The target is ThiS, a thiamine biosynthesis protein from Flavobacteriaceae: MINIKVNHTSYQFPAQVTLDQILTQLDISVSGIAVAINEHIITRSQWVSTIPNDGDAVLIIKATQGG

The starting binder is a nanobody, numbered sequentially along its chain: EVQLVESGGGLVQPGGSLRLSCAASGRTSSIRLLAWFRQAPGQEREFVAGITWNGLVMLYADSVRGRFTNSRDNSKNTLYLQMNSLRAEDTAVYYCAASTGRDLLGMPREEIYDYWGQGTLVTVSS

This is the structural model for those sequences.
Amino acid sequence: MINIKVNHTSYQFPAQVTLDQILTQLDISVSGIAVAINEHIITRSQWVSTIPNDGDAVLIIKATQGG
Amino acid sequence: EVQLVESGGGLVQPGGSLRLSCAASGRTSSIRLLAWFRQAPGQEREFVAGITWNGLVMLYADSVRGRFTNSRDNSKNTLYLQMNSLRAEDTAVYYCAASTGRDLLGMPREEIYDYWGQGTLVTVSS
Repeated sequence: MINIKVNHTSYQFPAQVTLDQILTQLDISVSGIAVAINEHIITRSQWVSTIPNDGDAVLIIKATQGG
Repeated sequence: EVQLVESGGGLVQPGGSLRLSCAASGRTSSIRLLAWFRQAPGQEREFVAGITWNGLVMLYADSVRGRFTNSRDNSKNTLYLQMNSLRAEDTAVYYCAASTGRDLLGMPREEIYDYWGQGTLVTVSS
């Protein structure tokens, strides 16, 4: 298990978890969101191939209201 | 239609260890989250540790991180809480709780849990 922060809460996931799997495991709605790891935006096409390291911070950013 | 039974509570000295069990029965296929909460006398019930039913995601309260460990035994539908380095402030009734909903970011919130056990008392005293 490795520690990954998701929106400032530190969860434990299996090693080698992909960003796509993190979103799926936490049942996060992916419509209208952007995702950053350690302040670097990860594009939607890269989610399935991105594997965060232990201690990484994932930030899920919802689109601004008014859309 | 889900039943949760806690066991393993007791009296232990500071610095000691204790292992709690929570046996789930009934329609356990509907469970998505399992958690431990605790309530000390005169305090509100607080989140201790949580785990997804599939065992892939875990969360710990800051006060217990590094000292308590969740685990599941899929073959017995049982959730365990290994409590190490116990302190007097860990004295409480410990409750097992289960949620059938998918609000996993809400894991530490007691409002999402549909089923609760009766509790098992842990006393840490010298």

The nanobody's CDR2 lies along the target's strand from T9 to F13 and reaches M1, P14 and the helical Q25. CDR3 meets target Y11 and the stretch from L26 to I28, where that helix runs into a loop. All structures and outcomes here come from computation, not from experiment.

## Mutant 1: positions 56 and 112

The first mutant swaps L to N at position 56 and I to A at position 112. In CDR2, L56 rests against target P14 and Q25, while I112 in CDR3 has no lasting contact.

The pair is predicted to destabilize the complex, so the starting design remains the reference, the best so far. No reliable binding pose emerges. Polar asparagine may be a poor partner for the proline ring, though either swap could be responsible.

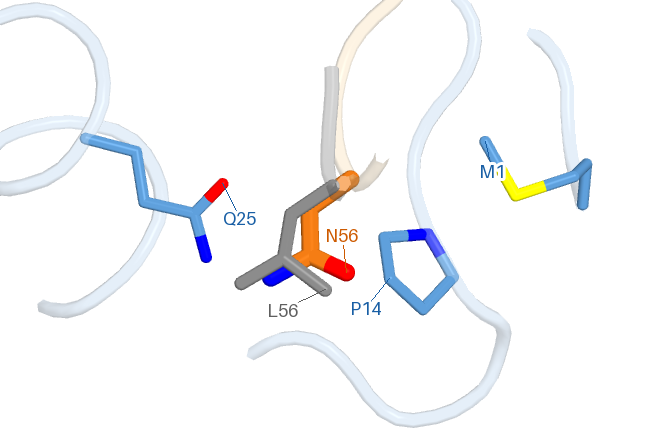
L to N at position 56 near target M1, P14 and Q25, with the old side chain gray, the new one orange and target residues blue. The close-ups each come from a single predicted structure, whose polar contacts are dashed; the text follows the consensus of the predictions, so the two can differ.

## Mutant 2: positions 59 and 104

Next come L to F at position 59 and L to V at position 104. The first leucine touches target T9 and Y11, the second target L26.

This mutant ranks lower and is dropped. Its placement is uncertain, so crowding at 59 and lost reach at 104 are only guesses.

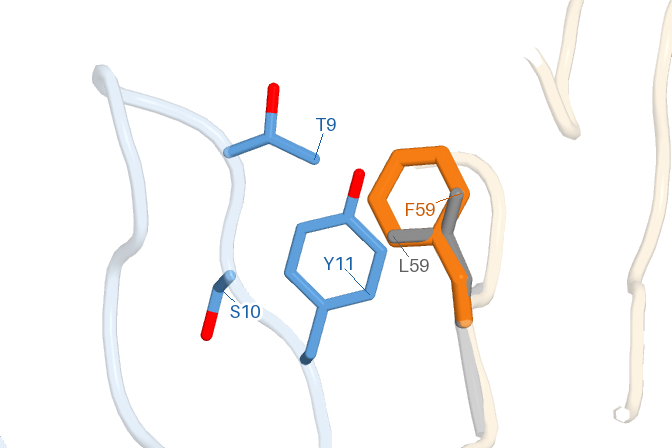
L to F at position 59, with target T9, S10 and Y11.

## Mutant 3: position 107

A single CDR3 swap puts M to W at position 107, where methionine makes no consistent target contact.

Predicted binding is greatly improved, and this becomes the reference. W107 packs against target Y11. Its broad indole ring probably buries surface that the slim, flexible methionine leaves exposed.

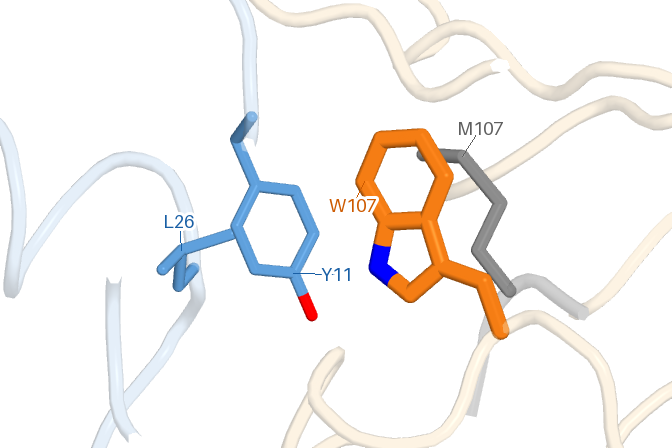
M to W at position 107, with target Y11 and L26.

## Mutant 4: positions 54 and 110

Here the swaps are N to S at position 54 and E to M at position 110. N54 hydrogen-bonds to target Q25, and E110 has no regular partner on the target.

Together they are expected to enhance affinity, and both join the reference. Serine keeps the hydrogen bond and M110 makes no stable contact, so the contacts neither explain the gain nor assign it to one swap.

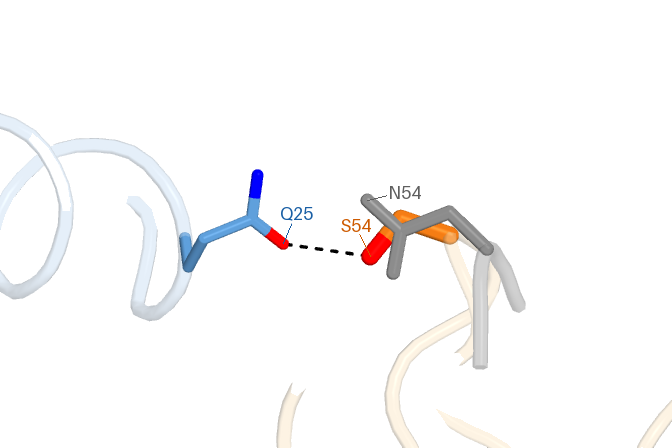
N to S at position 54, with target Q25.

## Mutant 5: position 57

This mutant tries V to W at position 57. The CDR2 valine nestles among target Y11, F13 and Q25.

The swap is predicted to be strongly deleterious and is discarded. The nanobody has no dependable pose, plausibly because tryptophan overfills the space valine occupies.

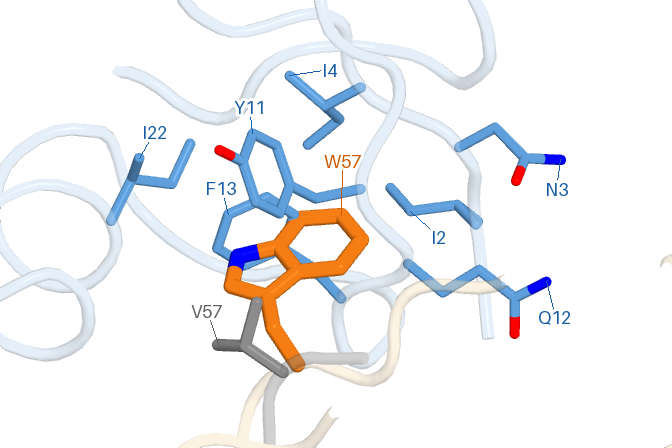
V to W at position 57, laid onto the earlier design's pose, with target residues including Y11, Q12 and F13.

## Mutant 6: position 57

With V to Y at position 57, a different ring replaces the valine beside target Y11, F13 and Q25.

It ranks far lower than the reference, which stands. Again the pose is unresolved. Aromatic neighbors often welcome another ring, but here there seems to be no room.

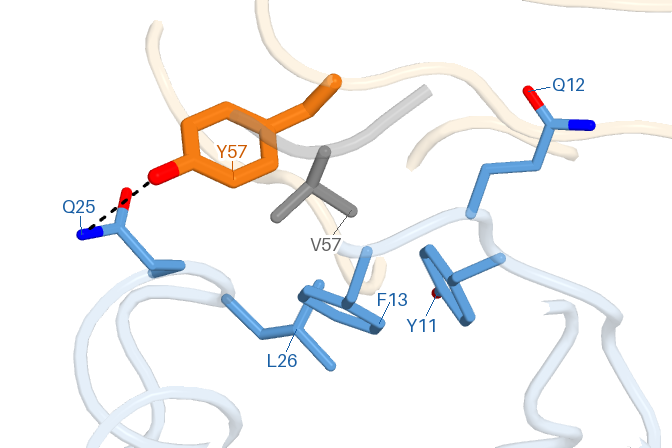
V to Y at position 57, with target Y11, Q12, F13, Q25 and L26.

## Mutant 7: positions 56 and 106

The swaps are L to T at position 56 and G to I at position 106. L56 covers target P14 and Q25, and G106 only grazes target Y11.

Predicted binding is reduced, and neither is kept. T56 hydrogen-bonds to Q25 but gives up leucine's packing, while I106 finds no steady partner. The binder's L105 also trades packing on Y11 for a backbone hydrogen bond. The new bonds may not repay the lost nonpolar contact.

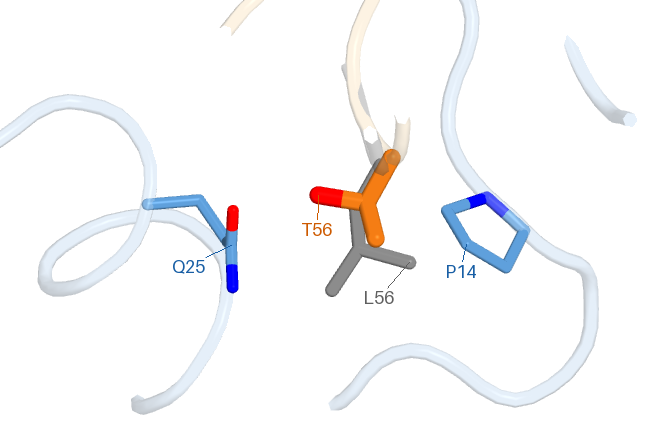
L to T at position 56, with target P14 and Q25.

## Mutant 8: positions 57 and 102

V to L at position 57 is paired with R to T at position 102. Valine contacts target Y11, F13 and Q25. In the reference, R102 in CDR3 lies against target D27 and forms a salt bridge with it.

The combination is expected to reduce affinity sharply and is set aside. No trustworthy pose results. Leucine may be too long, and threonine cannot supply the positive charge, but the effects are inseparable here.

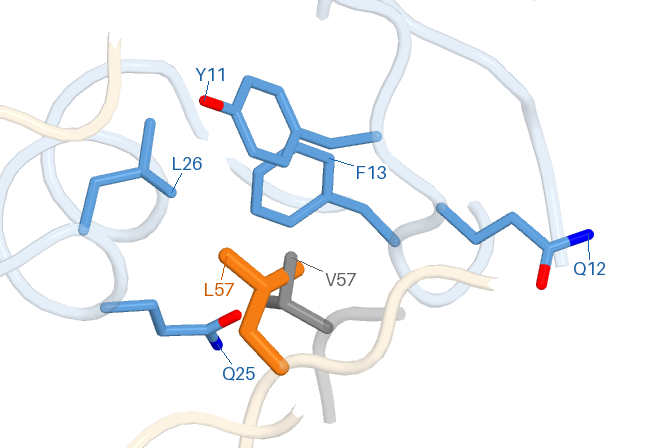
V to L at position 57, with target Y11, Q12, F13, Q25 and L26.

## Mutant 9: positions 57 and 106

Now V to F at position 57 comes with G to Q at position 106. Valine sits against target Y11, F13 and Q25, and glycine brushes Y11.

These swaps are predicted to destabilize the complex severely, leaving the reference in place. The pose is unclear. Crowding at 57 would match the other aromatic swaps, though losing glycine's flexibility could contribute.

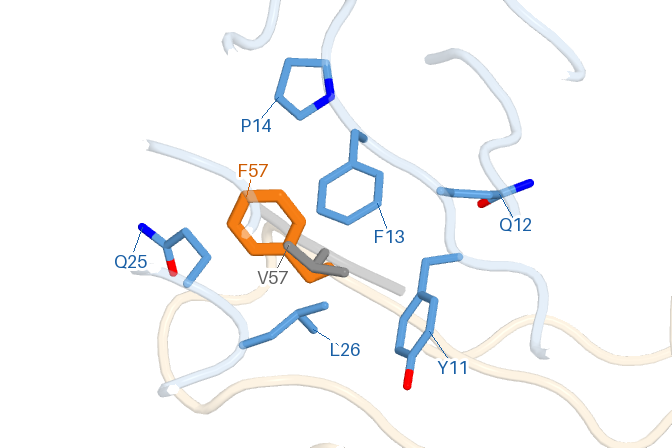
V to F at position 57, with target residues including Y11, F13 and Q25.

## Mutant 10: position 59

The only swap is L to Y at position 59, whose leucine leans on target T9 and Y11.

The mutant ranks much lower and is not retained. Tyrosine keeps both contacts and adds target S10, so the contacts alone do not explain the drop. A rigid ring may fit this strand less comfortably than leucine.

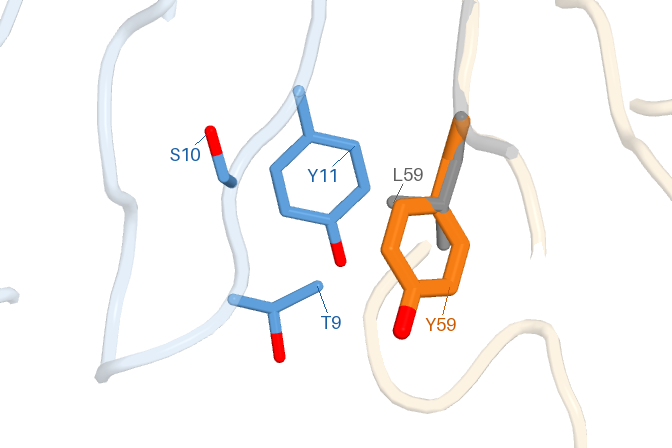
L to Y at position 59, with target T9, S10 and Y11.

## Mutant 11: position 102

R to Y at position 102 replaces the arginine that packs and pairs with target D27.

The swap is predicted to be deleterious, so arginine stays. Tyrosine still touches D27, but the salt bridge is gone, suggesting that charge matters here beyond packing.

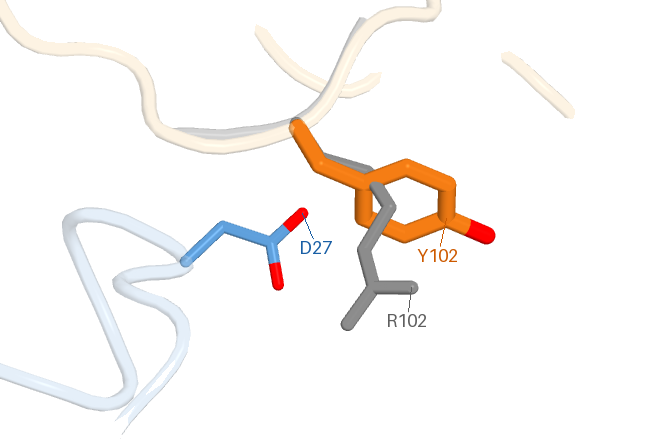
R to Y at position 102, with target D27.

## Mutant 12: positions 58 and 108

This mutant combines M to L at position 58 with P to Q at position 108. M58 touches target M1 and shares a backbone-to-backbone hydrogen bond with target Q12. P108 makes no persistent contact.

The pair is predicted to stabilize the complex and becomes the new reference. L58 preserves both interactions, and Q108 gains none. The contacts leave the improvement unexplained, and either swap might account for it.

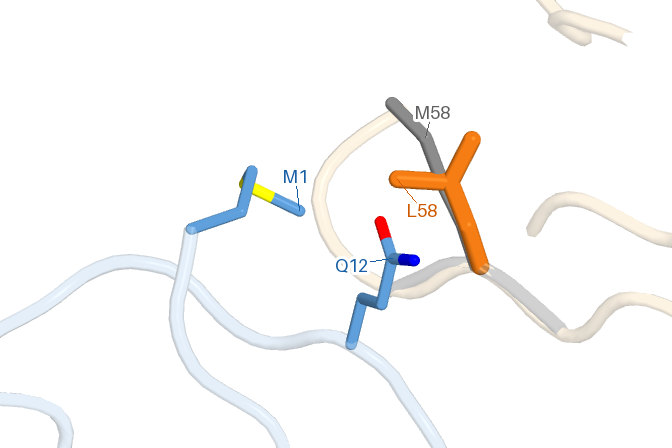
M to L at position 58, with target M1 and Q12.

## Mutant 13: position 107

W to M at position 107 restores the original residue. In the current reference, tryptophan spans target Y11 and L26.

Affinity is expected to fall, and W107 is retained. Methionine reaches Y11 but not L26, although the binder's L105 picks up target V6. The larger ring probably helps by bridging strand and helix.

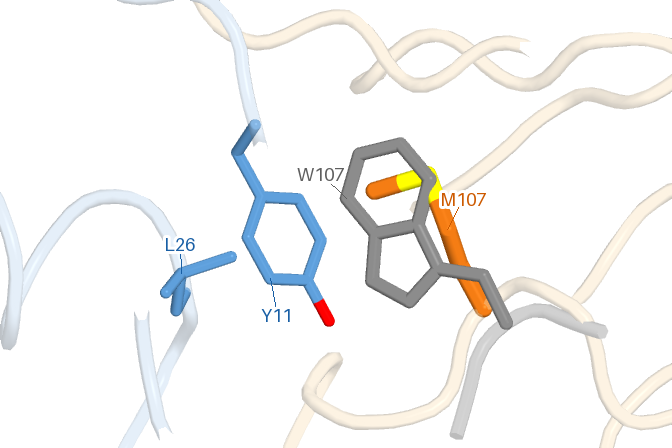
W to M at position 107, with target Y11 and L26.

## Mutant 14: positions 57 and 105

The swaps are V to P at position 57 and L to I at position 105. Valine meets target Y11, F13 and Q25, while L105 rests on target I28.

Predicted binding is greatly reduced, and the reference holds. Proline keeps Y11 and F13 but touches L26 instead of Q25, and I105 merely skims its target neighbors. The binder also loses S54's hydrogen bond to Q25 and L56's packing there. Proline's constrained backbone may reshape CDR2, though the looser fit at 105 could matter too.

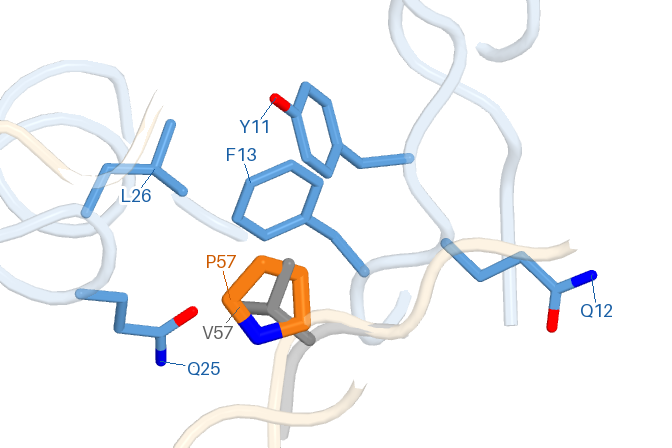
V to P at position 57, with target Y11, Q12, F13, Q25 and L26.

## Mutant 15: positions 58 and 59

Two neighbors change: L to F at position 58 and L to V at position 59. L58 contacts target M1 and the backbone of Q12, and L59 contacts target T9 and Y11.

The result ranks lower and is not carried forward. F58 keeps its interactions, whereas V59 loses T9. Valine's shorter reach is a plausible cause, but phenylalanine may share the cost.

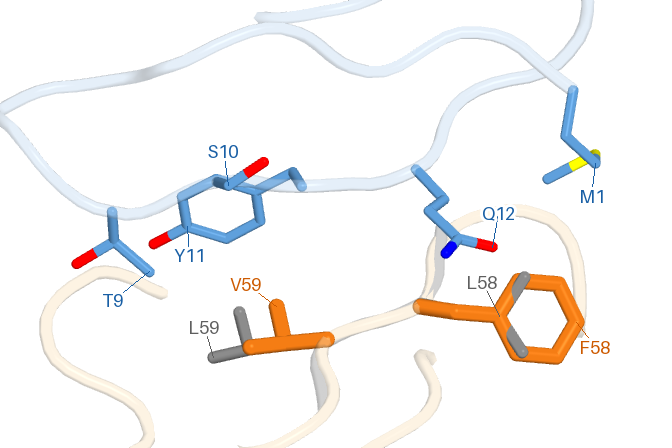
L to F at position 58 and L to V at position 59, with target M1, T9, S10, Y11 and Q12.

## Mutant 16: positions 57 and 59

V to L at position 57 accompanies L to E at position 59. Both original residues touch target Y11, with V57 also reaching F13 and Q25, and L59 reaching T9.

The pair is predicted to be highly deleterious and is rejected. No convincing pose appears. Extra bulk at 57 and a partly buried charge at 59 could each be costly.

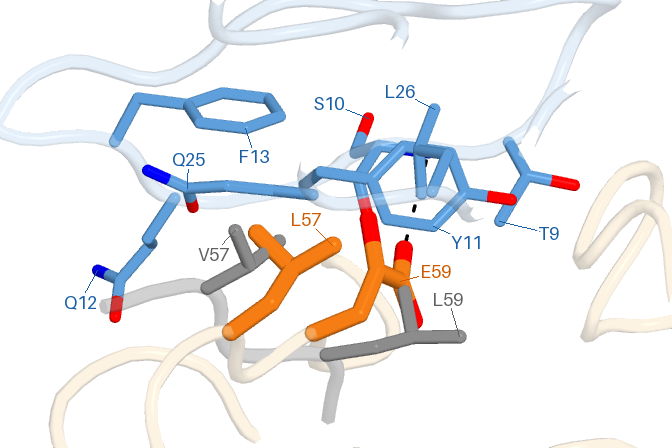
V to L at position 57 and L to E at position 59, with target residues including T9, Y11, F13 and Q25.

## What this target wants

The best design is mutant 12, which ranks far higher than the start and has a confidently predicted interface: EVQLVESGGGLVQPGGSLRLSCAASGRTSSIRLLAWFRQAPGQEREFVAGITWSGLVLLYADSVRGRFTNSRDNSKNTLYLQMNSLRAEDTAVYYCAASTGRDLLGWQRMEIYDYWGQGTLVTVSS

It carries S54, L58, W107, Q108 and M110.

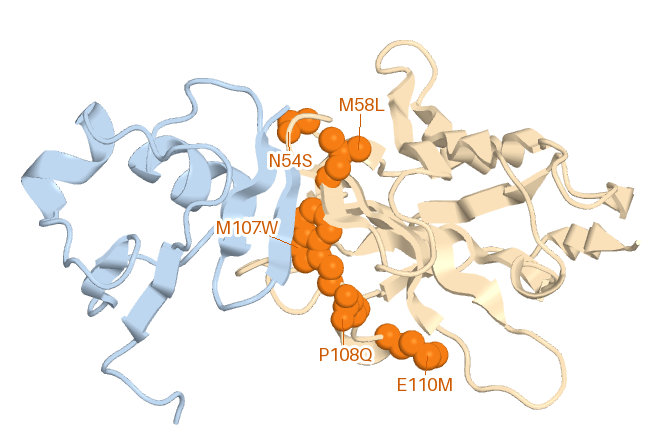
The final complex, with the target pale blue, the binder pale orange and side chains that differ from the start as orange spheres.

The predictions favor nonpolar side chains of the right shape around target Y11. That means compact valine at binder position 57, leucine at 59, and a broad tryptophan at 107 that extends to target L26. Nearby, binder L56 covers target P14 and Q25, S54 hydrogen-bonds to Q25, and L58 holds the backbone pairing with Q12.

Around target D27, the predictions favor positive charge, with arginine at 102. In the final model, R32 in CDR1 also forms a salt bridge with D27. Binder D103 pairs with target K62 and hydrogen-bonds to the backbone of D27 and S29, while binder L104 and L105 pack against target L26 and I28. Positions 32 and 103 are never varied, so their importance is untested.

The clearest things to avoid are aromatic rings at 57, tyrosine at 59 and losing the charge at 102. Polar residues at 56, and leucine or proline at 57, also look unfavorable, though they appear only alongside other swaps.